The target is the peptidase C1A papain C-terminal domain-containing protein from Bilateria.

Target sequence: MAITFFSPLFCLSKNGTCRYNPKNSAATVTGFVNVQSSEDALMKAVATVGPISVGIDTKHKSFQFYKEGMYYEPDCSSTVLDHAVLVVGYGEESDGRKYWLVKNSWGRDWGMNGYIKMAKDRNNNCGIASDASYPVV

Starting nanobody, numbered like the target, sequentially along the chain shown: QVQLVESGGGLVQAGDSLRLSCAASGRTDSIFWLGWFRQAPGKERERVASILLEIDRTDYADSVKGRFTISRDNAKRTLYLQMNTLKPEDTAVYYCAARSEDLLWYWGQGTQVTVSS

Predicted starting complex, target first:
Amino acid sequence: MAITFFSPLFCLSKNGTCRYNPKNSAATVTGFVNVQSSEDALMKAVATVGPISVGIDTKHKSFQFYKEGMYYEPDCSSTVLDHAVLVVGYGEESDGRKYWLVKNSWGRDWGMNGYIKMAKDRNNNCGIASDASYPVV
Amino acid sequence: QVQLVESGGGLVQAGDSLRLSCAASGRTDSIFWLGWFRQAPGKERERVASILLEIDRTDYADSVKGRFTISRDNAKRTLYLQMNTLKPEDTAVYYCAARSEDLLWYWGQGTQVTVSS
């Protein structure tokens, strides 16, 4: 089991909201691109860029105690976001349910080795497409 | 603290194969994602292939599926892109990239691939 260490650029705050700080960059960063607030735009960004930083609503116990499977939270906010994570891919289960593959920062004991499948194309659940960005070199 | 160096580019004919290499050095223990990107003149940089290291998941751009294969050699700290059945539209500068747990991007210098018809 790997011990999770905090990074200045993979921030953990008391409310889970964090932004990339270019002053701590080991590589040159000239700015950020904001992805349009839609799941289609997020899908295109993930496919063309790779991992995309997003904000989500993690205030619900369903997220905090997530272990495996498809995550959908009907009470999730699409506008009040409290935690930054990485969308690293997307896919579709054999039954047709679509998902975002998300890397969390809560260690490998949480979820599926630190990952979660979050519902995709179900009305921007938990605000996954509301505040997406990636750095530009 | 991660350095990436590409090699293996060149001029080839349509239908040929080419293998790109990307040597990684420095603090490579925090890298969770490796990828190949390409940028043709006047076009935006696009992801070609990637590996999500923790679960060994590979992803490919639709334009290269079945022709390109991403792989790695952990002992040599080297990422590869095997490019088969090359087409003129594959002409581009190819970049190796990494993402680490610190959320930083690390990029190589790029290597030119030119596919003549």
């Amino acid at each position: 089991m790997a011990i999770t260490f905090f990074s200045p650029l993979f921030c953990l705050s008391k409310n889970g909201t964090c932004r990339y700080n270019p002053k701590n960059s080991a590589a040159t960063v000239t700015g950020f691109v904001n992805v349009q607030s839609s799941e289609d735009a997020l899908m295109k960004a993930v496919a063309t860029v790779g991992p995309i930083s997003v904000g989500i609503d993690t205030k619900h116990k369903s997220f905090q105690f997530y272990k495996e499977g498809m995550y959908y939270e009907p009470d999730c906010s699409s506008t009040v976001l409290d935690h930054a994570v990485l969308v690293v891919g997307y896919g579709e289960e054999s039954d047709g349910r679509k998902y975002w593959l998300v890397k969390n920062s809560w260690g490998r004991d949480w979820g599926m080795n630190g990952y979660i499948k979050m519902a995709k194309d179900r009305n921007n659940n938990c605000g996954i497409a509301s505040d997406a960005s990636y750095p530009v070199v | 603290q991660v350095q990436l160096v590409e090699s293996g580019g060149g001029l080839v004919q349509a239908g040929d194969s080419l293998r790109l290499s990307c040597a990684a050095s420095g603090r490579t223990d925090s890298i969770f994602w490796l990828g190949w990107f390409r940028q043709a003149p006047g076009k935006e940089r696009e992801r070609v292939a990637s590996i999500l290291l923790e679960i060994d998941r590979t992803d490919y751009a639709d334009s290269v599926k079945g022709r390109f294969t991403i792989s790695r050699d952990n002992a040599k700290r080297t990422l590869y892109l095997q490019m088969n059945t090359l087409k003129p539209e594959d002409t581009a500068v190819y970049y190796c990239a990494a993402r680490s747990e610190d959320l930083l991007w690390y990029w190589g210098q790029g290597t030119q691939v030119t596919v003549s018809s």

Every structure here is a model, and every effect on binding comes from a computed interface score rather than an experiment.

Trial 1 makes one substitution in CDR2, arginine 57 to tryptophan. In the starting design, the Arg57 side chain hydrogen-bonds to the backbone of the target's Tyr90 and lies against the target's Leu101. The substitution is predicted to be helpful, and the tryptophan version becomes the incumbent. Trp57 gives up the hydrogen bond but covers the target's Gly89 as well as Leu101. A likely reason is that a broad aromatic ring suits this largely nonpolar patch better than a charged chain does. The inference is a cautious one, because the whole pose shifts: the binder's Ile55 gains contact with the target's Tyr115, while its Leu104 loses contact with the target's Tyr20.

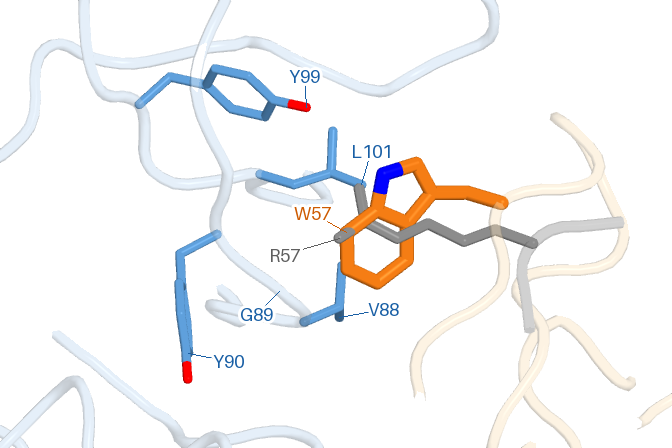
Arginine 57 to tryptophan in close-up, with the old side chain in gray, the new one in orange and the target's Val88, Gly89, Tyr90, Tyr99 and Leu101 in blue. These views use one predicted model apiece and draw its polar contacts as dashes; only those that persist from model to model count as bonds in the text.

Trial 2 turns to another CDR2 position, with leucine 52 to phenylalanine. In the incumbent, Leu52 nestles among three target residues, Val88, Leu101 and Tyr115. The phenylalanine version scores far below the incumbent, which stays in place. The model no longer settles on a reliable placement for the complex, so no new contacts can be read. Since both side chains are nonpolar, the extra bulk of the ring is the more likely problem.

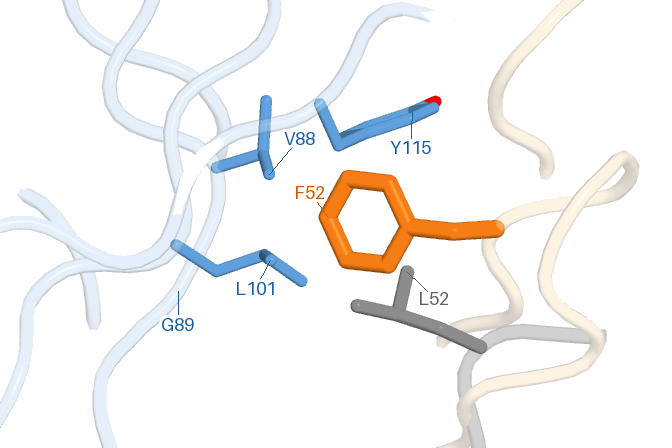
Leucine 52 to phenylalanine in close-up, with the target's Val88, Gly89, Leu101 and Tyr115.

Trial 3 moves to CDR1, with phenylalanine 32 to tryptophan. Phe32 sits against the target's Leu86 and Lys103. Here the calculation strongly favors the substitution, and Trp32 enters the incumbent. The new side chain keeps both of those neighbors and also reaches the target's Pro51 and Val88. The larger aromatic surface probably accounts for the gain, since it covers more of a mostly nonpolar area.

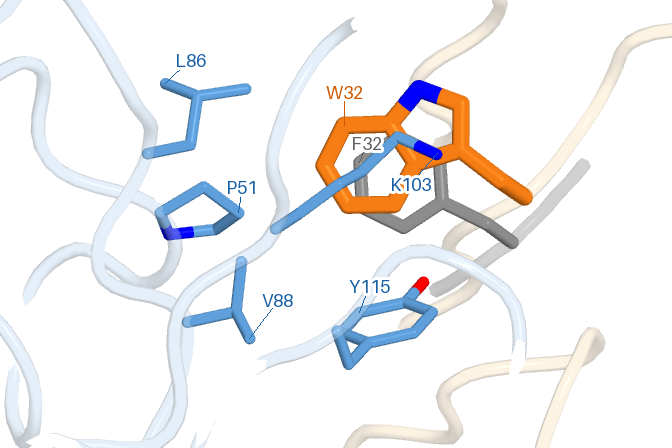
Phenylalanine 32 to tryptophan in close-up, with the target's Pro51, Leu86, Val88, Lys103 and Tyr115.

Trial 4 stays at that position and tries tryptophan 32 to tyrosine. The residue being replaced touches the target's Pro51, Leu86, Val88 and Lys103. Tyrosine is predicted to bind much more weakly, and the incumbent is kept. Tyr32 still meets Leu86 and Lys103 but loses Pro51 and Val88. The binder's Arg99 picks up contact with Pro51, which does not make up the difference. Being aromatic is apparently not enough here; the smaller ring system leaves part of the patch uncovered.

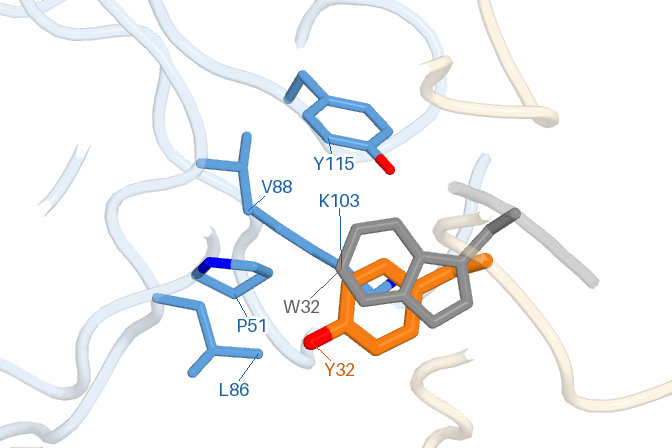
Tryptophan 32 to tyrosine in close-up, with the target's Pro51, Leu86, Val88, Lys103 and Tyr115.

Trial 5 reverses a charge in CDR3, with glutamate 101 to lysine. Glu101 forms a salt bridge with the target's Lys103. The calculation disfavors the lysine version, and the incumbent is unchanged. Lys101 has no lasting contact with the target, and the pose shifts. The probable reason is charge: a favorable pairing with Lys103 is replaced by two positive groups that would repel each other.

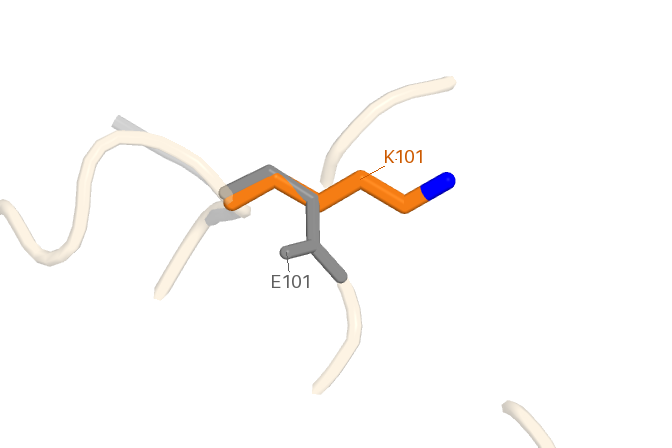
Glutamate 101 to lysine in close-up, with the old binder laid onto the new pose and no target residue close enough to be drawn.

Trial 6 combines two substitutions, tryptophan 32 to phenylalanine in CDR1 and leucine 104 to lysine in CDR3. Trp32 has the four target neighbors already described, Pro51, Leu86, Val88 and Lys103, whereas Leu104 has no steady contact in the incumbent. The pair underperforms badly in silico and is not carried forward. Phe32 touches only Leu86 and Lys103, Lys104 finds no steady partner, and the pose shifts. Trial 3 made the opposite change at position 32 on its own and showed a large effect, so the lost tryptophan surface plausibly explains much of the drop. What Lys104 contributes cannot be told.

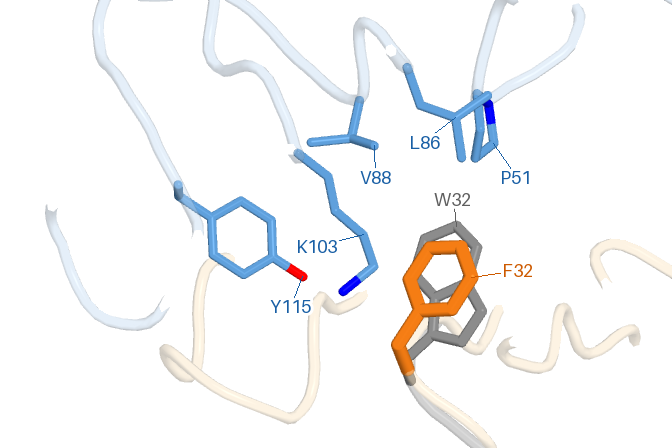
Tryptophan 32 to phenylalanine in close-up, with the target's Pro51, Leu86, Val88, Lys103 and Tyr115.

Trial 7 also makes two substitutions, both in CDR3: glutamate 101 to phenylalanine and leucine 104 to arginine. Glu101 holds its salt bridge with the target's Lys103, and Leu104 again has no steady contact. Together the changes are predicted to be very harmful, so the incumbent stands. Phe101 makes only a glancing contact with Lys103, Arg104 makes none that lasts, and the pose shifts, costing Ile55 its contact with the target's Leu101. Losing the charge pairing is a reasonable suspect, but the two substitutions are not separated.

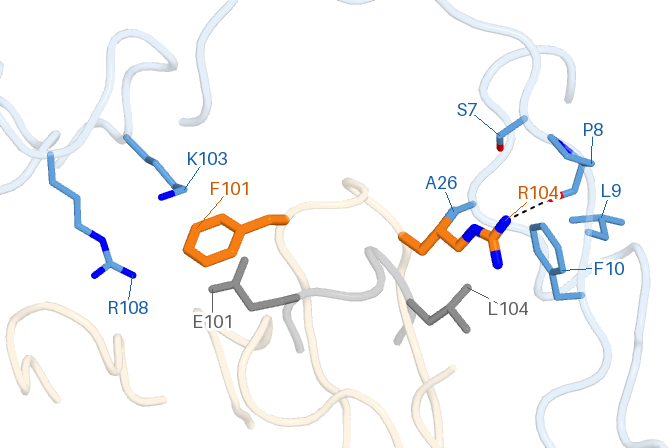
Glutamate 101 to phenylalanine and leucine 104 to arginine in close-up, with the target's Ser7, Pro8, Leu9, Phe10, Ala26, Lys103 and Arg108.

Trial 8 tests the other acidic residue that faces Lys103, with glutamate 54 to methionine in CDR2. Glu54 forms a salt bridge with the target's Lys103, and it both hydrogen-bonds to and rests against the target's Tyr115. Methionine is predicted to bind more weakly and is not adopted. Met54 lies instead against the target's Arg108 and Asn113. It is about as long as glutamate but uncharged, so it cannot replace the salt bridge, which probably explains the loss.

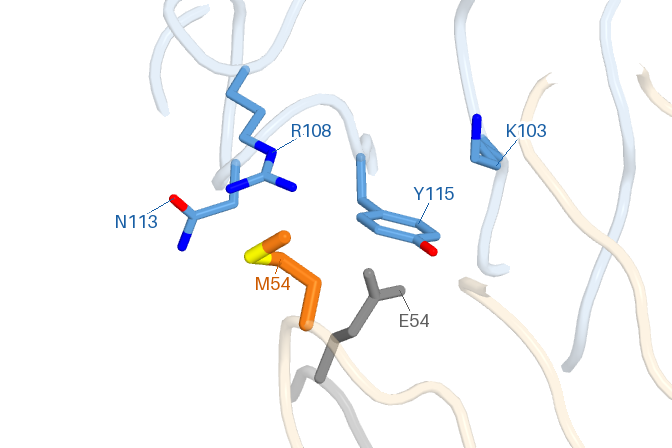
Glutamate 54 to methionine in close-up, with the target's Lys103, Arg108, Asn113 and Tyr115.

Trial 9 substitutes aspartate 102 to alanine in CDR3. Asp102 has no steady contact with the target. Even so, the alanine version scores below the incumbent, which remains. Ala102 has no steady contact either, though the pose shifts. The contacts do not explain this result.

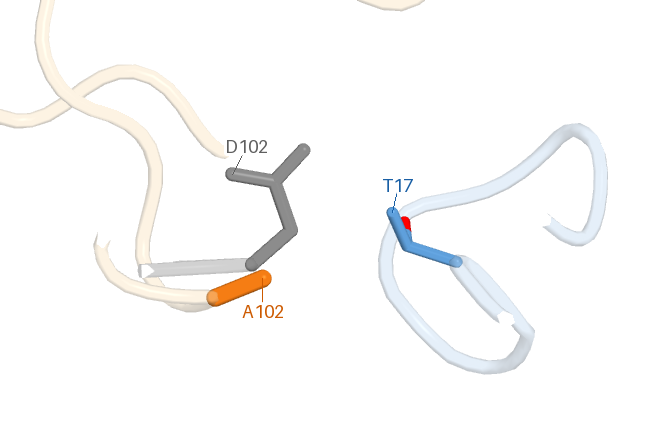
Aspartate 102 to alanine in close-up, with the old binder laid onto the new pose and the target's Thr17.

Trial 10 returns to CDR2, with leucine 52 to tyrosine. As before, Leu52 lies among the target's Val88, Leu101 and Tyr115. The calculation disfavors tyrosine by a wide margin, and leucine is retained. Once more the complex has no dependable predicted placement, so contacts cannot be compared. Tyrosine, like the phenylalanine of trial 2, is much bulkier than leucine, and size is the simplest explanation that covers both.

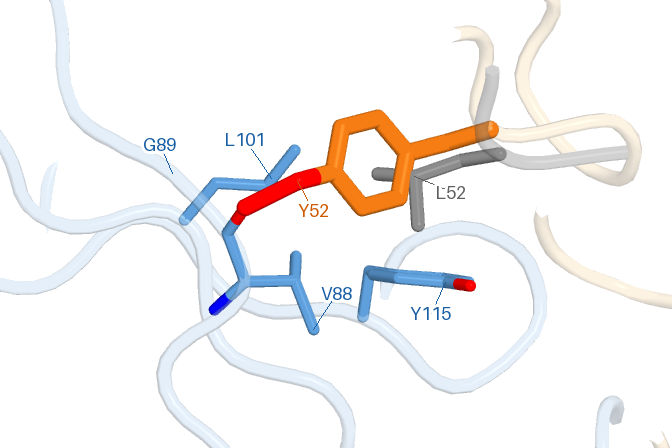
Leucine 52 to tyrosine in close-up, with the target's Val88, Gly89, Leu101 and Tyr115.

Trial 11 substitutes leucine 103 to tyrosine in CDR3. In the incumbent, Leu103 has no steady contact with the target. The change is predicted to be harmless, scoring about level with the incumbent, which is kept. Tyr103 makes no steady contact either, which fits a position with little direct role in the interface.

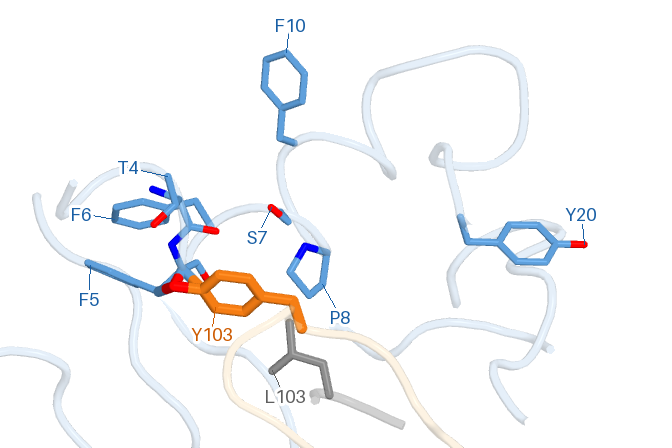
Leucine 103 to tyrosine in close-up, with the target's Thr4, Phe5, Phe6, Ser7, Pro8, Phe10 and Tyr20.

Trial 12 tries a polar residue at the same place, leucine 103 to asparagine. The starting point is the same, a leucine without a steady target partner. Again the computed score hardly moves, and the incumbent stays. Asn103 makes just a slight contact with the target's Leu86. A side chain so little engaged can probably change in polarity at small cost.

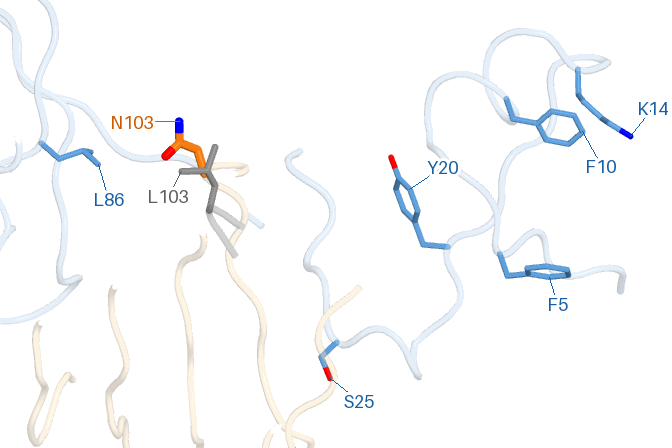
Leucine 103 to asparagine in close-up, with the target's Phe5, Phe10, Lys14, Tyr20, Ser25 and Leu86.

Trial 13 goes back to CDR1, with tryptophan 32 to leucine. The tryptophan still spans the target's Pro51, Leu86, Val88 and Lys103. Leucine falls far short of the incumbent in silico and is dropped. The model gives no trustworthy placement, so the new contacts are unknown. Leucine is nonpolar but much smaller and not aromatic, so it probably cannot cover the same surface.

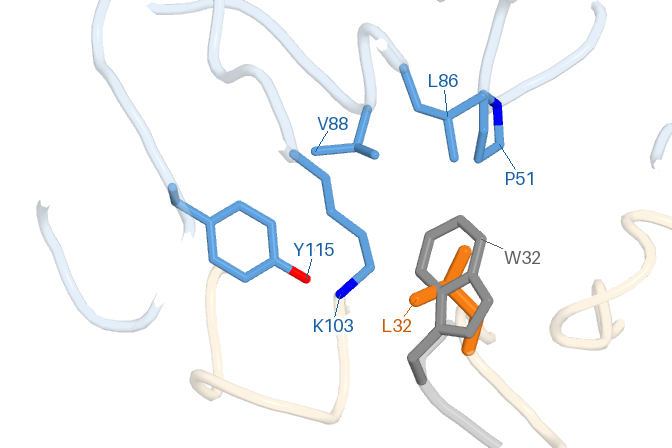
Tryptophan 32 to leucine in close-up, with the target's Pro51, Leu86, Val88, Lys103 and Tyr115.

Trial 14 makes a subtle change in CDR2, leucine 52 to isoleucine. Leu52 contacts the target's Val88, Leu101 and Tyr115. The two versions are predicted to perform about equally, and leucine stays in the incumbent. Ile52 keeps Val88 and Tyr115 but loses Leu101, while the binder's Arg47 gains contact with the target's Ala47. Isoleucine matches leucine in size and polarity, which likely explains why so little changes.

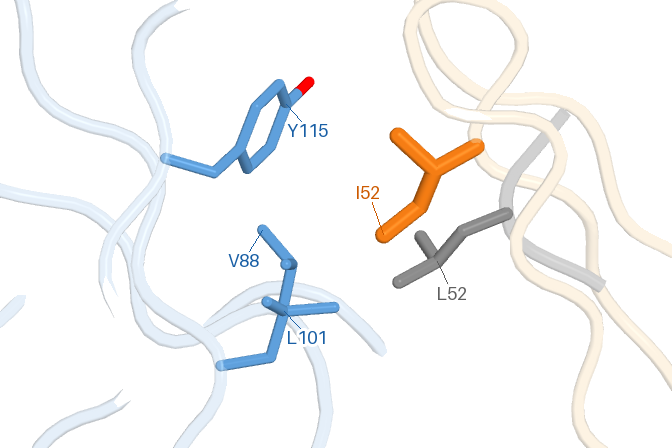
Leucine 52 to isoleucine in close-up, with the target's Val88, Leu101 and Tyr115.

Trial 15 pairs tryptophan 33 to tyrosine in CDR1 with leucine 103 to glycine in CDR3. Trp33 rests on the target's Pro51, and Leu103 has no steady contact. The pair outperforms the incumbent in silico and replaces it. Tyr33 still rests on Pro51, and Gly103 touches nothing steadily. Elsewhere, Arg47 gains contact with the target's Ala47, and Leu52 loses Tyr115. These contacts do not clearly account for the gain, and it cannot be assigned to either substitution.

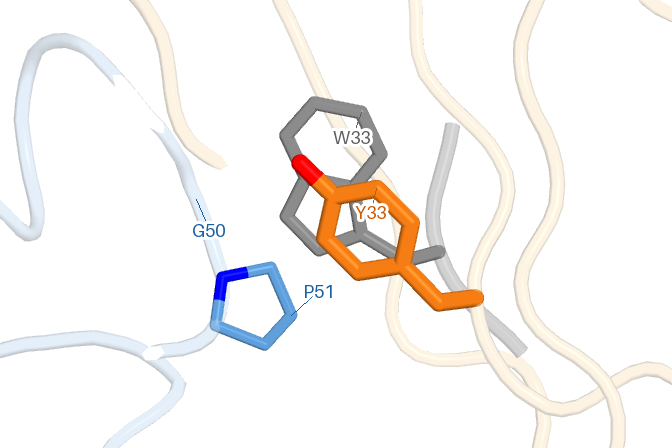
Tryptophan 33 to tyrosine in close-up, with the target's Gly50 and Pro51.

The design from trial 15 is the overall best, and it is predicted to bind far more tightly than the starting nanobody. It carries Trp32, Tyr33, Trp57 and Gly103.

Final sequence: QVQLVESGGGLVQAGDSLRLSCAASGRTDSIWYLGWFRQAPGKERERVASILLEIDWTDYADSVKGRFTISRDNAKRTLYLQMNTLKPEDTAVYYCAARSEDGLWYWGQGTQVTVSS

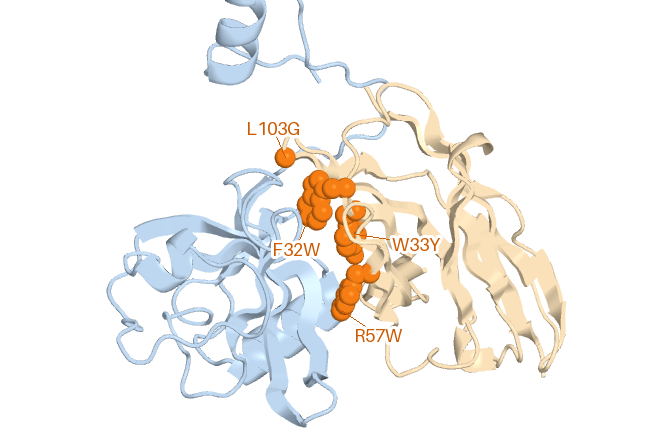
The whole final complex, with the target in pale blue, the binder in pale orange and the side chains that differ from the start as orange spheres.

The predictions favor a binder that pairs broad nonpolar cover with well-placed negative charge. Binder position 32 carries the most clearly tested contact: it wants tryptophan, which spans the target's Pro51, Leu86, Val88 and Lys103, and phenylalanine, tyrosine and leucine all fare much worse there. Position 52 wants a medium-sized nonpolar side chain, leucine or isoleucine, and the bulkier phenylalanine and tyrosine are best avoided. At position 57, tryptophan over the target's Gly89 and Leu101 is preferred to arginine, on the strength of a single comparison.

Positions 54 and 101 call for glutamate, facing the target's positive Lys103, with Arg108 also near position 54. Lysine at 101 and methionine at 54 are both disfavored; phenylalanine at 101 was tried only alongside another change. Aspartate 102 is worth keeping, although its contacts do not show why.

Position 103 tolerates leucine, tyrosine or asparagine. Glycine there arrived together with Tyr33, so the benefit belongs to the pair until each is tested alone. Position 104 remains open, because lysine and arginine were tried there only in combination with other substitutions.